The ORF50 protein of Betabaculovirus presents a site with mixed chemical demands. An exposed strand offers backbone hydrogen bonds amid aromatic and aliphatic side chains, while a neighboring helix and loop place acidic and basic groups close together. A partner must cover the nonpolar surface without stranding the polar groups that it takes out of water.

Target sequence: MVRKGRHSGLLLLTDDNHAVILQASKSYSEHVNQNLKYNKHIPFVEKLSIPRGRQDVGETDYETAVREFIEETGLIFDKIAIYKEPFFLEWQDDCKIFRYTVYVAFLNGTLNSLSKRPNSYDIKLKCKLENSYEVDMCRQKHRSKELMRRLEIMSLKKYVTYMENRQLPTYKYSNYDKFFNFVEQVKQKTMNLDDFFVIILRWNESQ

Starting minibinder, 74 residues: VRASRADDGLTRLHFEFRDADGEPLSDSLFIDPAARVDPAALEDVARRVAGRSRREAHRIALKFALKLQREALE

The predicted pose of the binder on its target:
């Protein structure tokens, strides 16, 4: 039930209070969706997630958070400020318990799309309404357990409202409400660099 | 793999090699100038990326850059 290994995620906030969020279109098959006792009417493709993943050997939690953000979204930044205190996010979906060490970070500058991916996925970014982007990640046809994910840069208010009204009621429990309060508290911090890991990472791809 | 100082003062890590398909990989990652770059570590990364798929080489490079930056923050 409890996932093995350490897992970390990164909630990256823009200067206009938007969050970089993934929408997993294949986290629930139609079969699984039909068996949900609550929220059977929520479309399968509306499951939102913070970019996250499993720690590699030799990584710290925040290194994992940053690497998984880049790998999951295909985006790169010039500079981010990561609040040093993580939040330990936990929820139970059906029989499985999820635990992630989540960092809140603030973007300084721009987000850019990598044309030469750190992974083997072919990532397309397509601008949608409400500042959302569709990310189509497709592995090899014959071995594909198809991970169709959309990248959305959505207002933090929309993210929280959707989670509270649509997604969180499908969980047996979670501490997402405390996480959202934590995010608001971090946003109110002064720009004291001592409270933040400042990560500079610019990636120039050659043609 | 080479390390140098960029015009804006950042530490530049320049990767130049051929991947498993024979395609050139010539990317630059720019990190915190406080990051200390050990020549032996550069040689090790260069060996590990040689002949890898582009995806694997980028993953190795990203992990190396993040580790150097972590060490500078410590």
């Amino acid at each position: 039930m409890v996932r093995k290994g350490r897992h970390s995620g990164l909630l990256l906030l823009t200067d206009d209070n938007h969050a970089v969020i993934l929408q997993a279109s294949k986290s629930y098959s139609e079969h699984v969706n039909q068996n949900l006792k609550y929220n059977k009417h929520i479309p399968f493709v509306e499951k939102l997630s913070i970019p996250r993943g499993r720690q590699d050997v030799g990584e710290t939690d925040y290194e994992t958070a940053v690497r998984e953000f880049i790998e999951e979204t295909g985006l790169i930044f010039d500079k981010i400020a990561i609040y040093k205190e993580p939040f330990f996010l936990e929820w139970q979906d059906d029989c499985k318990i999820f635990r992630y060490t989540v960092y809140v970070a603030f973007l300084n500058g721009t987000l850019n799309s990598l044309s030469k991916r750190p992974n083997s996925y072919d990532i397309k970014l397509k601008c949608k309404l409400e500042n959302s982007y569709e990310v189509d990640m497709c592995r090899q046809k014959h071995r594909s357990k198809e991970l169709m994910r959309r990248l959305e840069i959505m207002s933090l208010k929309k993210y929280v409202t959707y989670m509270e009204n649509r997604q969180l009621p499908t969980y047996k429990y979670s501490n997402y409400d405390k996480f959202f309060n934590f995010v608001e508290q971090v946003k109110q911090k002064t720009m004291n660099l001592d409270d933040f890991f400042v990560i500079i990472l610019r990636w120039n791809e050659s043609q | 793999v080479r390390a140098s100082r960029a015009d804006d003062g950042l530490t530049r890590l320049h990767f130049e090699f051929r991947d498993a398909d024979g395609e050139p990989l010539s990317d630059s990652l720019f990190i915190d100038p406080a990051a200390r770059v050990d020549p032996a570590a550069l040689e090790d990364v260069a060996r590990r990326v040689a002949g890898r798929s582009r995806r694997e080489a980028h993953r190795i490079a990203l992990k190396f850059a993040l580790k150097l930056q972590r060490e500078a923050l410590e």

All structures and effects on binding described here are computed, and none has been tested by experiment. In the starting model, the binder's third strand pairs with target residues Arg202 to Ser206, and its second helix lies against the target helix spanning Tyr62 to Glu71. Each design makes substitutions in the template, meaning the best binder so far, and is compared with it.

## Design 1: p.Ala72Leu

The predicted outcome of p.Ala72Leu is a large loss of affinity. Binder Ala72, in the second helix, has no stable contact with the target, yet the leucine variant cannot be placed reliably. Lost contacts do not explain this, although the larger side chain may disturb the binder's own packing.

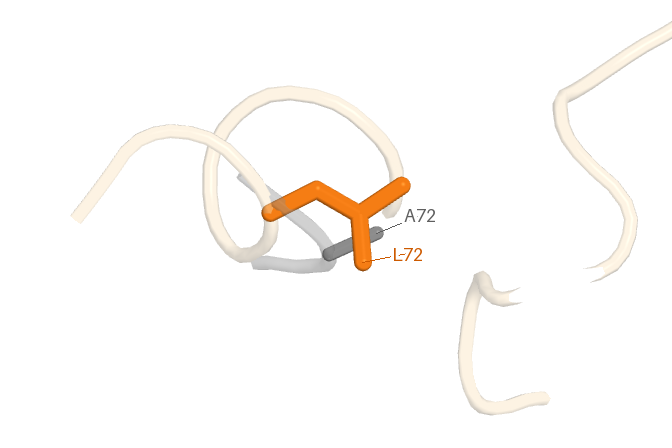
The p.Ala72Leu site, with the old side chain gray and the new one orange; target residues, blue in other close-ups, are too distant to appear. The close-ups each come from a single predicted structure, whose polar contacts are dashed; the discussion ignores those that don't recur across predictions.

## Design 2: p.Leu29Tyr + p.Phe30Ile

Relative to the template, p.Leu29Tyr + p.Phe30Ile is expected to reduce binding sharply. On the binder's third strand, Leu29 rests against target Trp203, while Phe30 lies across target Arg202 and Asn204. The variant has no dependable binding mode. Tyrosine may crowd the indole, or isoleucine may cover less than the flat ring does, but the two effects cannot be separated.

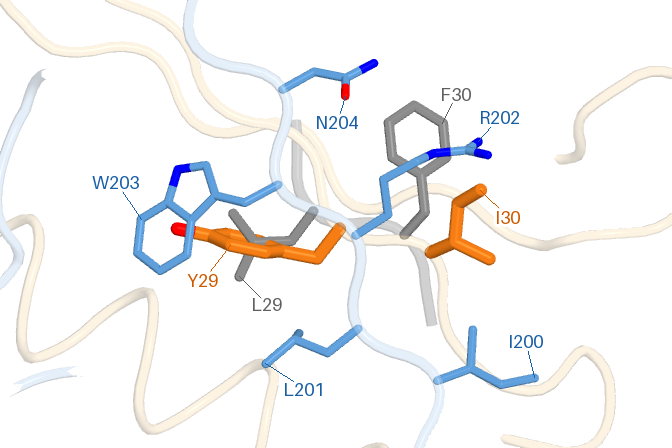
The p.Leu29Tyr + p.Phe30Ile substitutions beside target residues Ile200 to Asn204.

## Design 3: p.Leu73Asn

For modeled binding to the target, p.Leu73Asn is strongly detrimental. Binder Leu73, at the end of the second helix, meets the ring of target Phe197. With a polar amide in its place, no convincing complex emerges. This template may depend on that nonpolar contact, though one result cannot establish a general requirement.

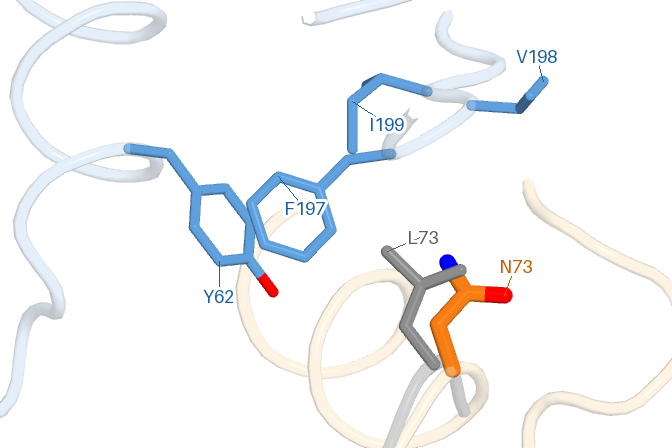
The p.Leu73Asn substitution with target Tyr62, Phe197, Val198 and Ile199.

## Design 4: p.Asp8Ala + p.Leu10Ile + p.Asp32Glu

Benchmarked against the template, p.Asp8Ala + p.Leu10Ile + p.Asp32Glu ranks far lower for predicted binding. The binder's loop residue Asp8 forms a salt bridge with target Arg202, and its Leu10 (second strand) and Asp32 (loop) both touch target Ile200. The variant's placement is uncertain. Alanine cannot keep the ion pair, and the other substitutions reshape the surface facing Ile200, so any of them could contribute.

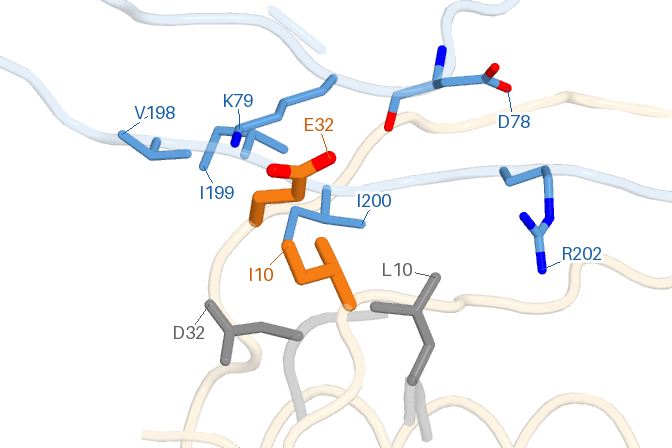
The p.Leu10Ile + p.Asp32Glu substitutions near target Val198, Ile199, Ile200 and Arg202.

## Design 5: p.Asp32Phe + p.Arg59Glu

The modeled interface of p.Asp32Phe + p.Arg59Glu is much worse than the template's. In the second helix, binder Arg59 bridges target Asp56 and Glu71 despite the nearby positive charge of target Arg67. Glutamate would face two carboxylates, a plausible reason why the variant finds no settled position. Placing a bulky ring at binder position 32, beside target Ile200, may also matter.

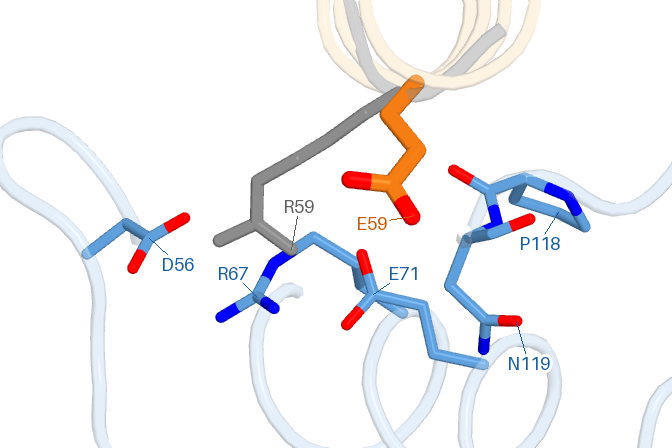
The p.Arg59Glu substitution among target Asp56, Arg67 and Glu71.

## Design 6: p.Arg55Met + p.Leu62Ser

With p.Arg55Met + p.Leu62Ser, predicted binding is greatly weakened. Binder Arg55 lies along the target loop from Pro118 to Ser120, and Leu62, two helical turns on, nestles among target Arg67, Ile70 and Trp203. No trustworthy complex results. Serine is probably too small and polar for that recess, although the loss of the arginine could share responsibility.

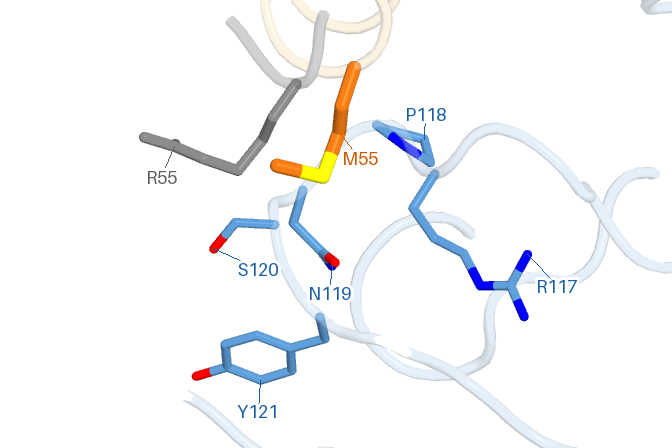
The p.Arg55Met substitution beside target residues Arg117 to Tyr121.

## Design 7: p.Leu73Asp

For p.Leu73Asp, the prediction is a steep loss of affinity. The contact between binder Leu73 and target Phe197 gives way to an unresolved arrangement. A carboxylate is costly to remove from water, and this largely nonpolar patch probably offers little compensation.

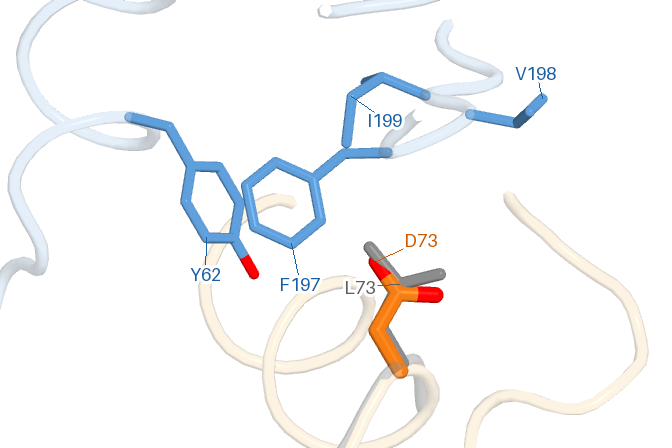
The p.Leu73Asp substitution with target Tyr62, Phe197, Val198 and Ile199.

## Design 8: p.Asp8Asn + p.His58Arg + p.Leu73Ala

The computed effect of p.Asp8Asn + p.His58Arg + p.Leu73Ala is to reduce binding greatly. Binder His58, in the second helix, fits among target Lys116, Pro118 and Trp203, where a long, cationic arginine may be unwelcome. The variant also gives up the charge paired with target Arg202 and shortens the side chain reaching target Phe197. It docks unreliably, and no single cause can be assigned.

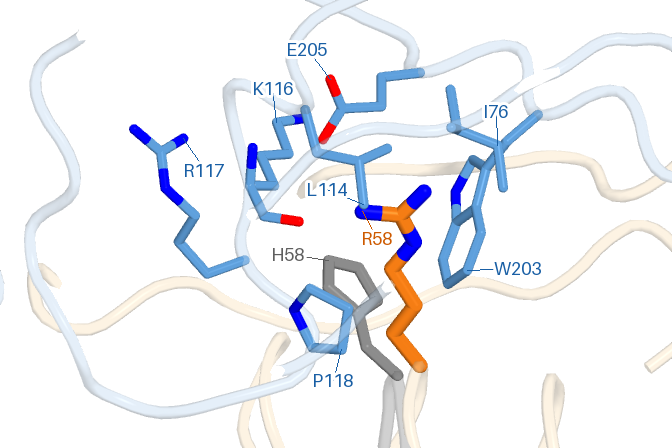
The p.His58Arg substitution near target Lys116, Pro118, Trp203 and Glu205.

## Design 9: p.Ser26Ala

For binding to the target, p.Ser26Ala is predicted to be beneficial. Binder Ser26, in the third strand, bonds to target Ser206 through its backbone, and alanine preserves the main-chain pairing. The hydroxyl thus appears dispensable, but no new contact accounts for the gain. This design becomes the template.

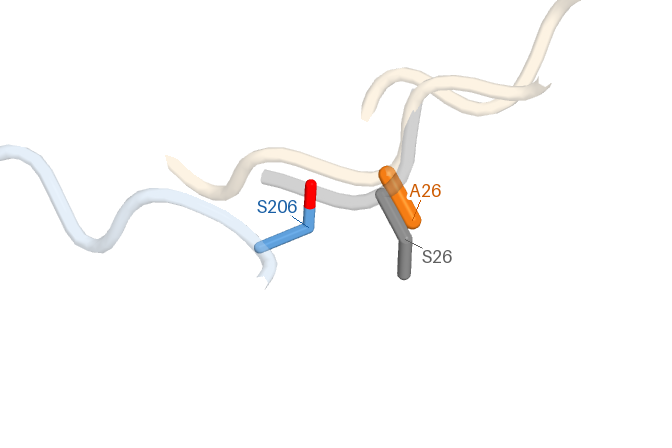
The p.Ser26Ala substitution beside target Ser206.

## Design 10: p.Ile31Gly + p.Arg55Val + p.Leu62Trp

Compared with the template, p.Ile31Gly + p.Arg55Val + p.Leu62Trp ranks far lower for modeled binding. Binder Ile31 only grazes target Ile200 and Leu201, but glycine could loosen the third strand. Valine cannot reproduce the hydrogen bond from binder Arg55 to the backbone of target Pro118, and tryptophan may overfill the recess that holds binder Leu62. With no well-defined complex, all of these explanations remain open.

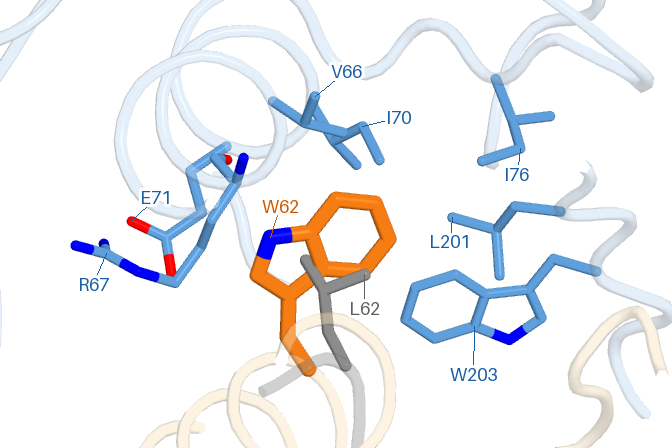
The p.Leu62Trp substitution among target Val66, Arg67, Ile70 and Trp203.

## Design 11: p.Arg54Trp + p.Arg59Tyr

The interface of p.Arg54Trp + p.Arg59Tyr is expected to be far worse than the template's. Binder Arg54, in the second helix, has no persistent partner in this template, whereas Arg59 still pairs with target Asp56 and Glu71. The variant lacks a clear orientation. Losing those salt bridges is a likely cause, consistent with design 5, although neither design isolates position 59.

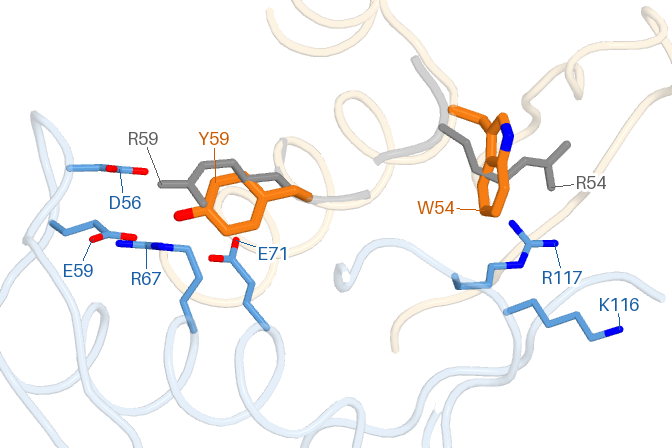
The p.Arg54Trp + p.Arg59Tyr substitutions with target Asp56, Arg67, Glu71 and Lys116.

## Design 12: p.Ala20Arg + p.Ala61Met + p.Lys67Arg

With p.Ala20Arg + p.Ala61Met + p.Lys67Arg, predicted binding is improved. Binder position 20, in a loop, has no lasting target contact before or after. In the second helix, Met61 just reaches target Trp203, which alanine does not, and binder Arg67 trades the lysine's backbone hydrogen bond to target Glu63 for light contact with Gly58 and Glu63. Flexible methionine may help cover the indole, but its contribution is not isolated. All three substitutions enter the template.

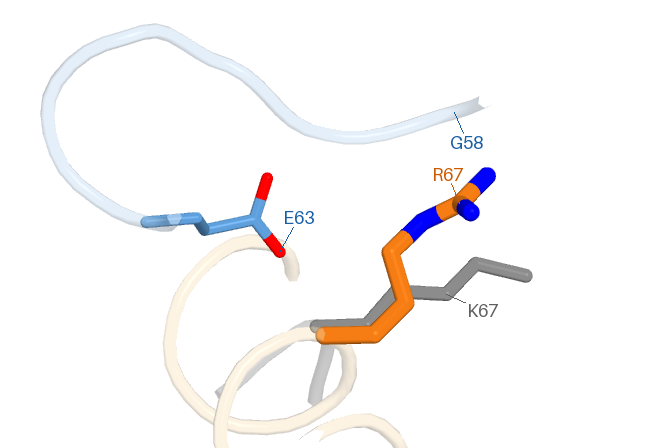
The p.Lys67Arg substitution beside target Gly58 and Glu63.

## Design 13: p.Ala26Lys + p.Ala65Leu + p.Arg67Pro

The predicted result of p.Ala26Lys + p.Ala65Leu + p.Arg67Pro is a large loss of affinity. Binder Ala26 pairs with the backbone of target Ser206, while binder Ala65 and Arg67 brush target Leu201 and target Gly58 and Glu63, respectively. The variant's contacts cannot be assigned. Proline lacks an amide hydrogen and may disrupt the second helix, though added bulk at the other positions could also hurt.

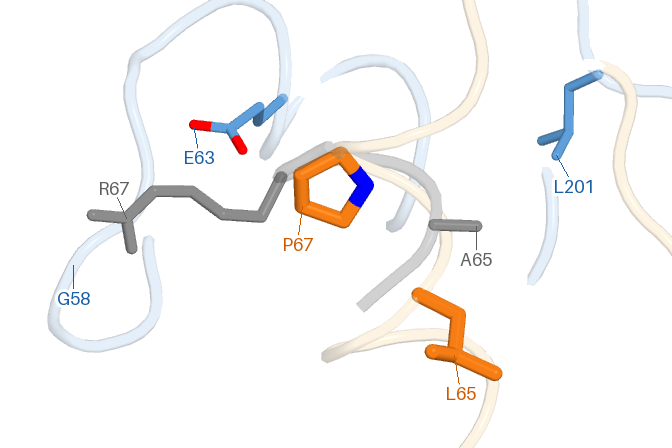
The p.Ala65Leu + p.Arg67Pro substitutions near target Gly58, Glu63 and Leu201.

## Design 14: p.Pro24Ile + p.Arg55Lys + p.Leu62Ala

Relative to the template, p.Pro24Ile + p.Arg55Lys + p.Leu62Ala severely reduces computed binding. Binder Pro24, in the third strand, makes no regular target contact, and binder Arg55 leans on target Pro118. Alanine at position 62 would vacate much of the space among target Arg67, Ile70 and Trp203. That could explain the poorly determined complex, although the accompanying substitutions again limit the inference.

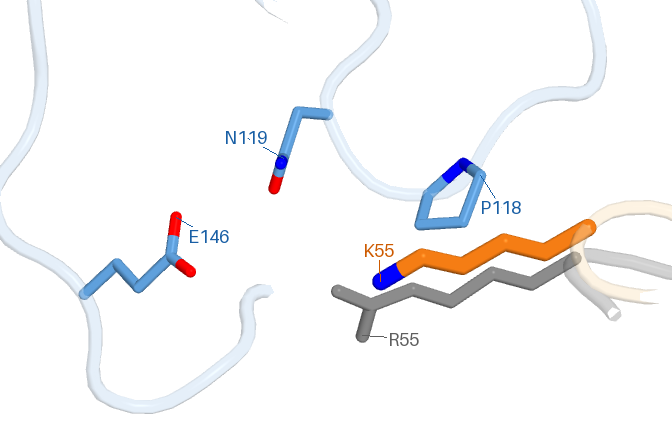
The p.Arg55Lys substitution with target Pro118, Asn119 and Glu146.

## Design 15: p.Phe30Asp

For predicted binding, p.Phe30Asp is highly detrimental. Binder Phe30 pairs with the backbone of target Arg202 and covers Arg202 and Asn204. Aspartate might seem a natural partner for arginine, yet it yields no credible complex. It probably sacrifices both the ring's broad surface and its preference for strand geometry.

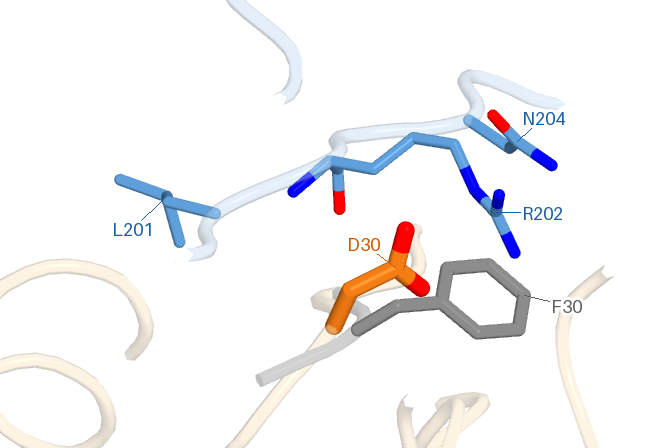
The p.Phe30Asp substitution beside target Leu201, Arg202 and Asn204.

## Design 16: p.Phe30Glu

Set against the template, p.Phe30Glu ranks much lower for expected binding. Glutamate reaches farther than aspartate, but it too leaves the binder without a secure placement. A possible ion pair apparently cannot replace the ring's contact with target Arg202 and Asn204.

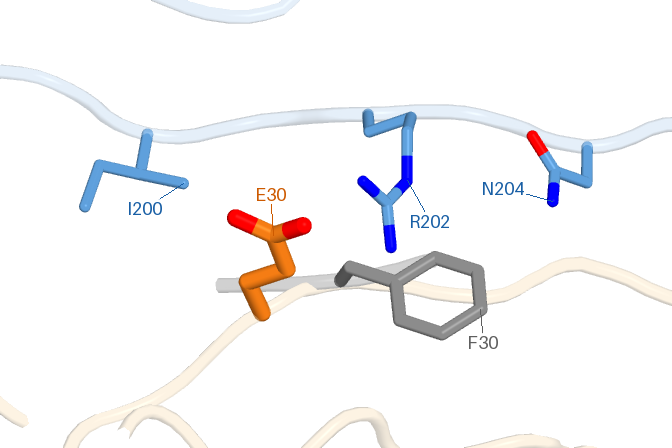
The p.Phe30Glu substitution beside target Ile200, Arg202 and Asn204.

## Design 17: p.Leu29Ile + p.Phe30His

The computed interface of p.Leu29Ile + p.Phe30His is far poorer than the template's. Isoleucine moves the branch point of the side chain facing target Trp203, and histidine offers target Arg202 and Asn204 a smaller, more polar ring. The geometry of the complex becomes doubtful. This fits a preference for phenylalanine at binder position 30 but leaves the role of position 29 unresolved.

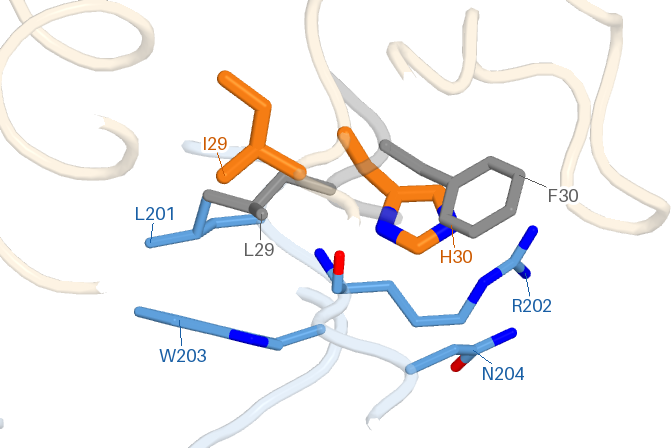
The p.Leu29Ile + p.Phe30His substitutions along target residues Leu201 to Asn204.

## Design 18: p.Ala34Arg + p.Leu73Asn

With p.Ala34Arg + p.Leu73Asn, modeled binding is improved. Binder position 34, in a loop, has no consistent target contact as either residue. In this template, binder Leu73 only skims target Tyr62 and Phe197 to Ile199, whereas Asn73 sits against Phe197 and hydrogen-bonds to the backbone of Val198. Elsewhere, binder Asp32 gains contact with target Ile200, and binder Arg55 bonds to the backbone of target Pro118. Binder Gln69 and Arg70 lose their packing against target Ile199 and Glu63, respectively.

The amide plausibly satisfies an exposed backbone group. Yet the same substitution fares badly alone in design 3, so its value appears to depend on Arg34, the earlier retained substitutions, or both. The pair is carried forward.

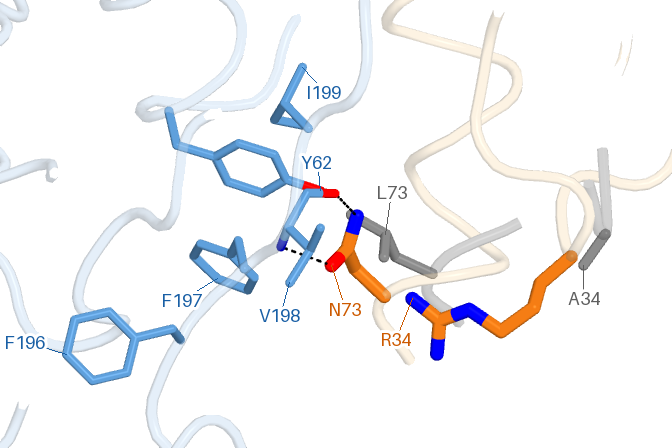
The p.Ala34Arg + p.Leu73Asn substitutions, with target Tyr62 and Phe196 to Ile199.

## What the site asks of a binder

Design 18 is the best overall, with predicted binding far better than that of the starting minibinder. It carries p.Ala20Arg + p.Ser26Ala + p.Ala34Arg + p.Ala61Met + p.Lys67Arg + p.Leu73Asn.

Final sequence: VRASRADDGLTRLHFEFRDRDGEPLADSLFIDPRARVDPAALEDVARRVAGRSRREAHRIMLKFALRLQREANE

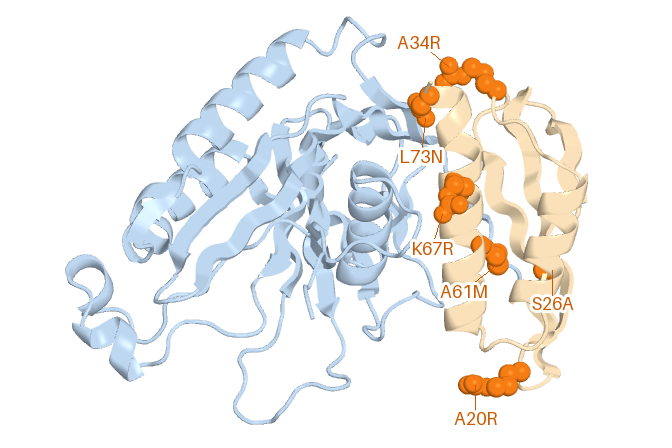
The whole final complex, with the target pale blue, the binder pale orange and the side chains that differ from the start as orange spheres.

The predictions favor a binder strand that pairs with target Arg202 to Ser206, with alanine preferred to serine at binder position 26 and phenylalanine at position 30. They also favor enclosing target Trp203 with binder Leu29, His58, Met61 and Leu62, and covering target Ile200 with binder Leu10. Complementary charges surround this core: binder Arg59 meets target Asp56 and Glu71, while binder Lys63, Arg70 and Asp8 meet target Asp56, Glu63 and Arg202, respectively. These packing and charge preferences rest on modeled contacts and combined substitutions, so they are less certain than those at positions 26 and 30.

The models disfavor acidic residues at binder positions 30 and 73, and leucine at 72. More tentatively, they argue against removing the positive charge at 59, shrinking or enlarging Leu62, and placing proline in the second helix. At position 73 they favor a neutral side chain that lies against target Phe197, with the choice between leucine and asparagine depending on the rest of the binder.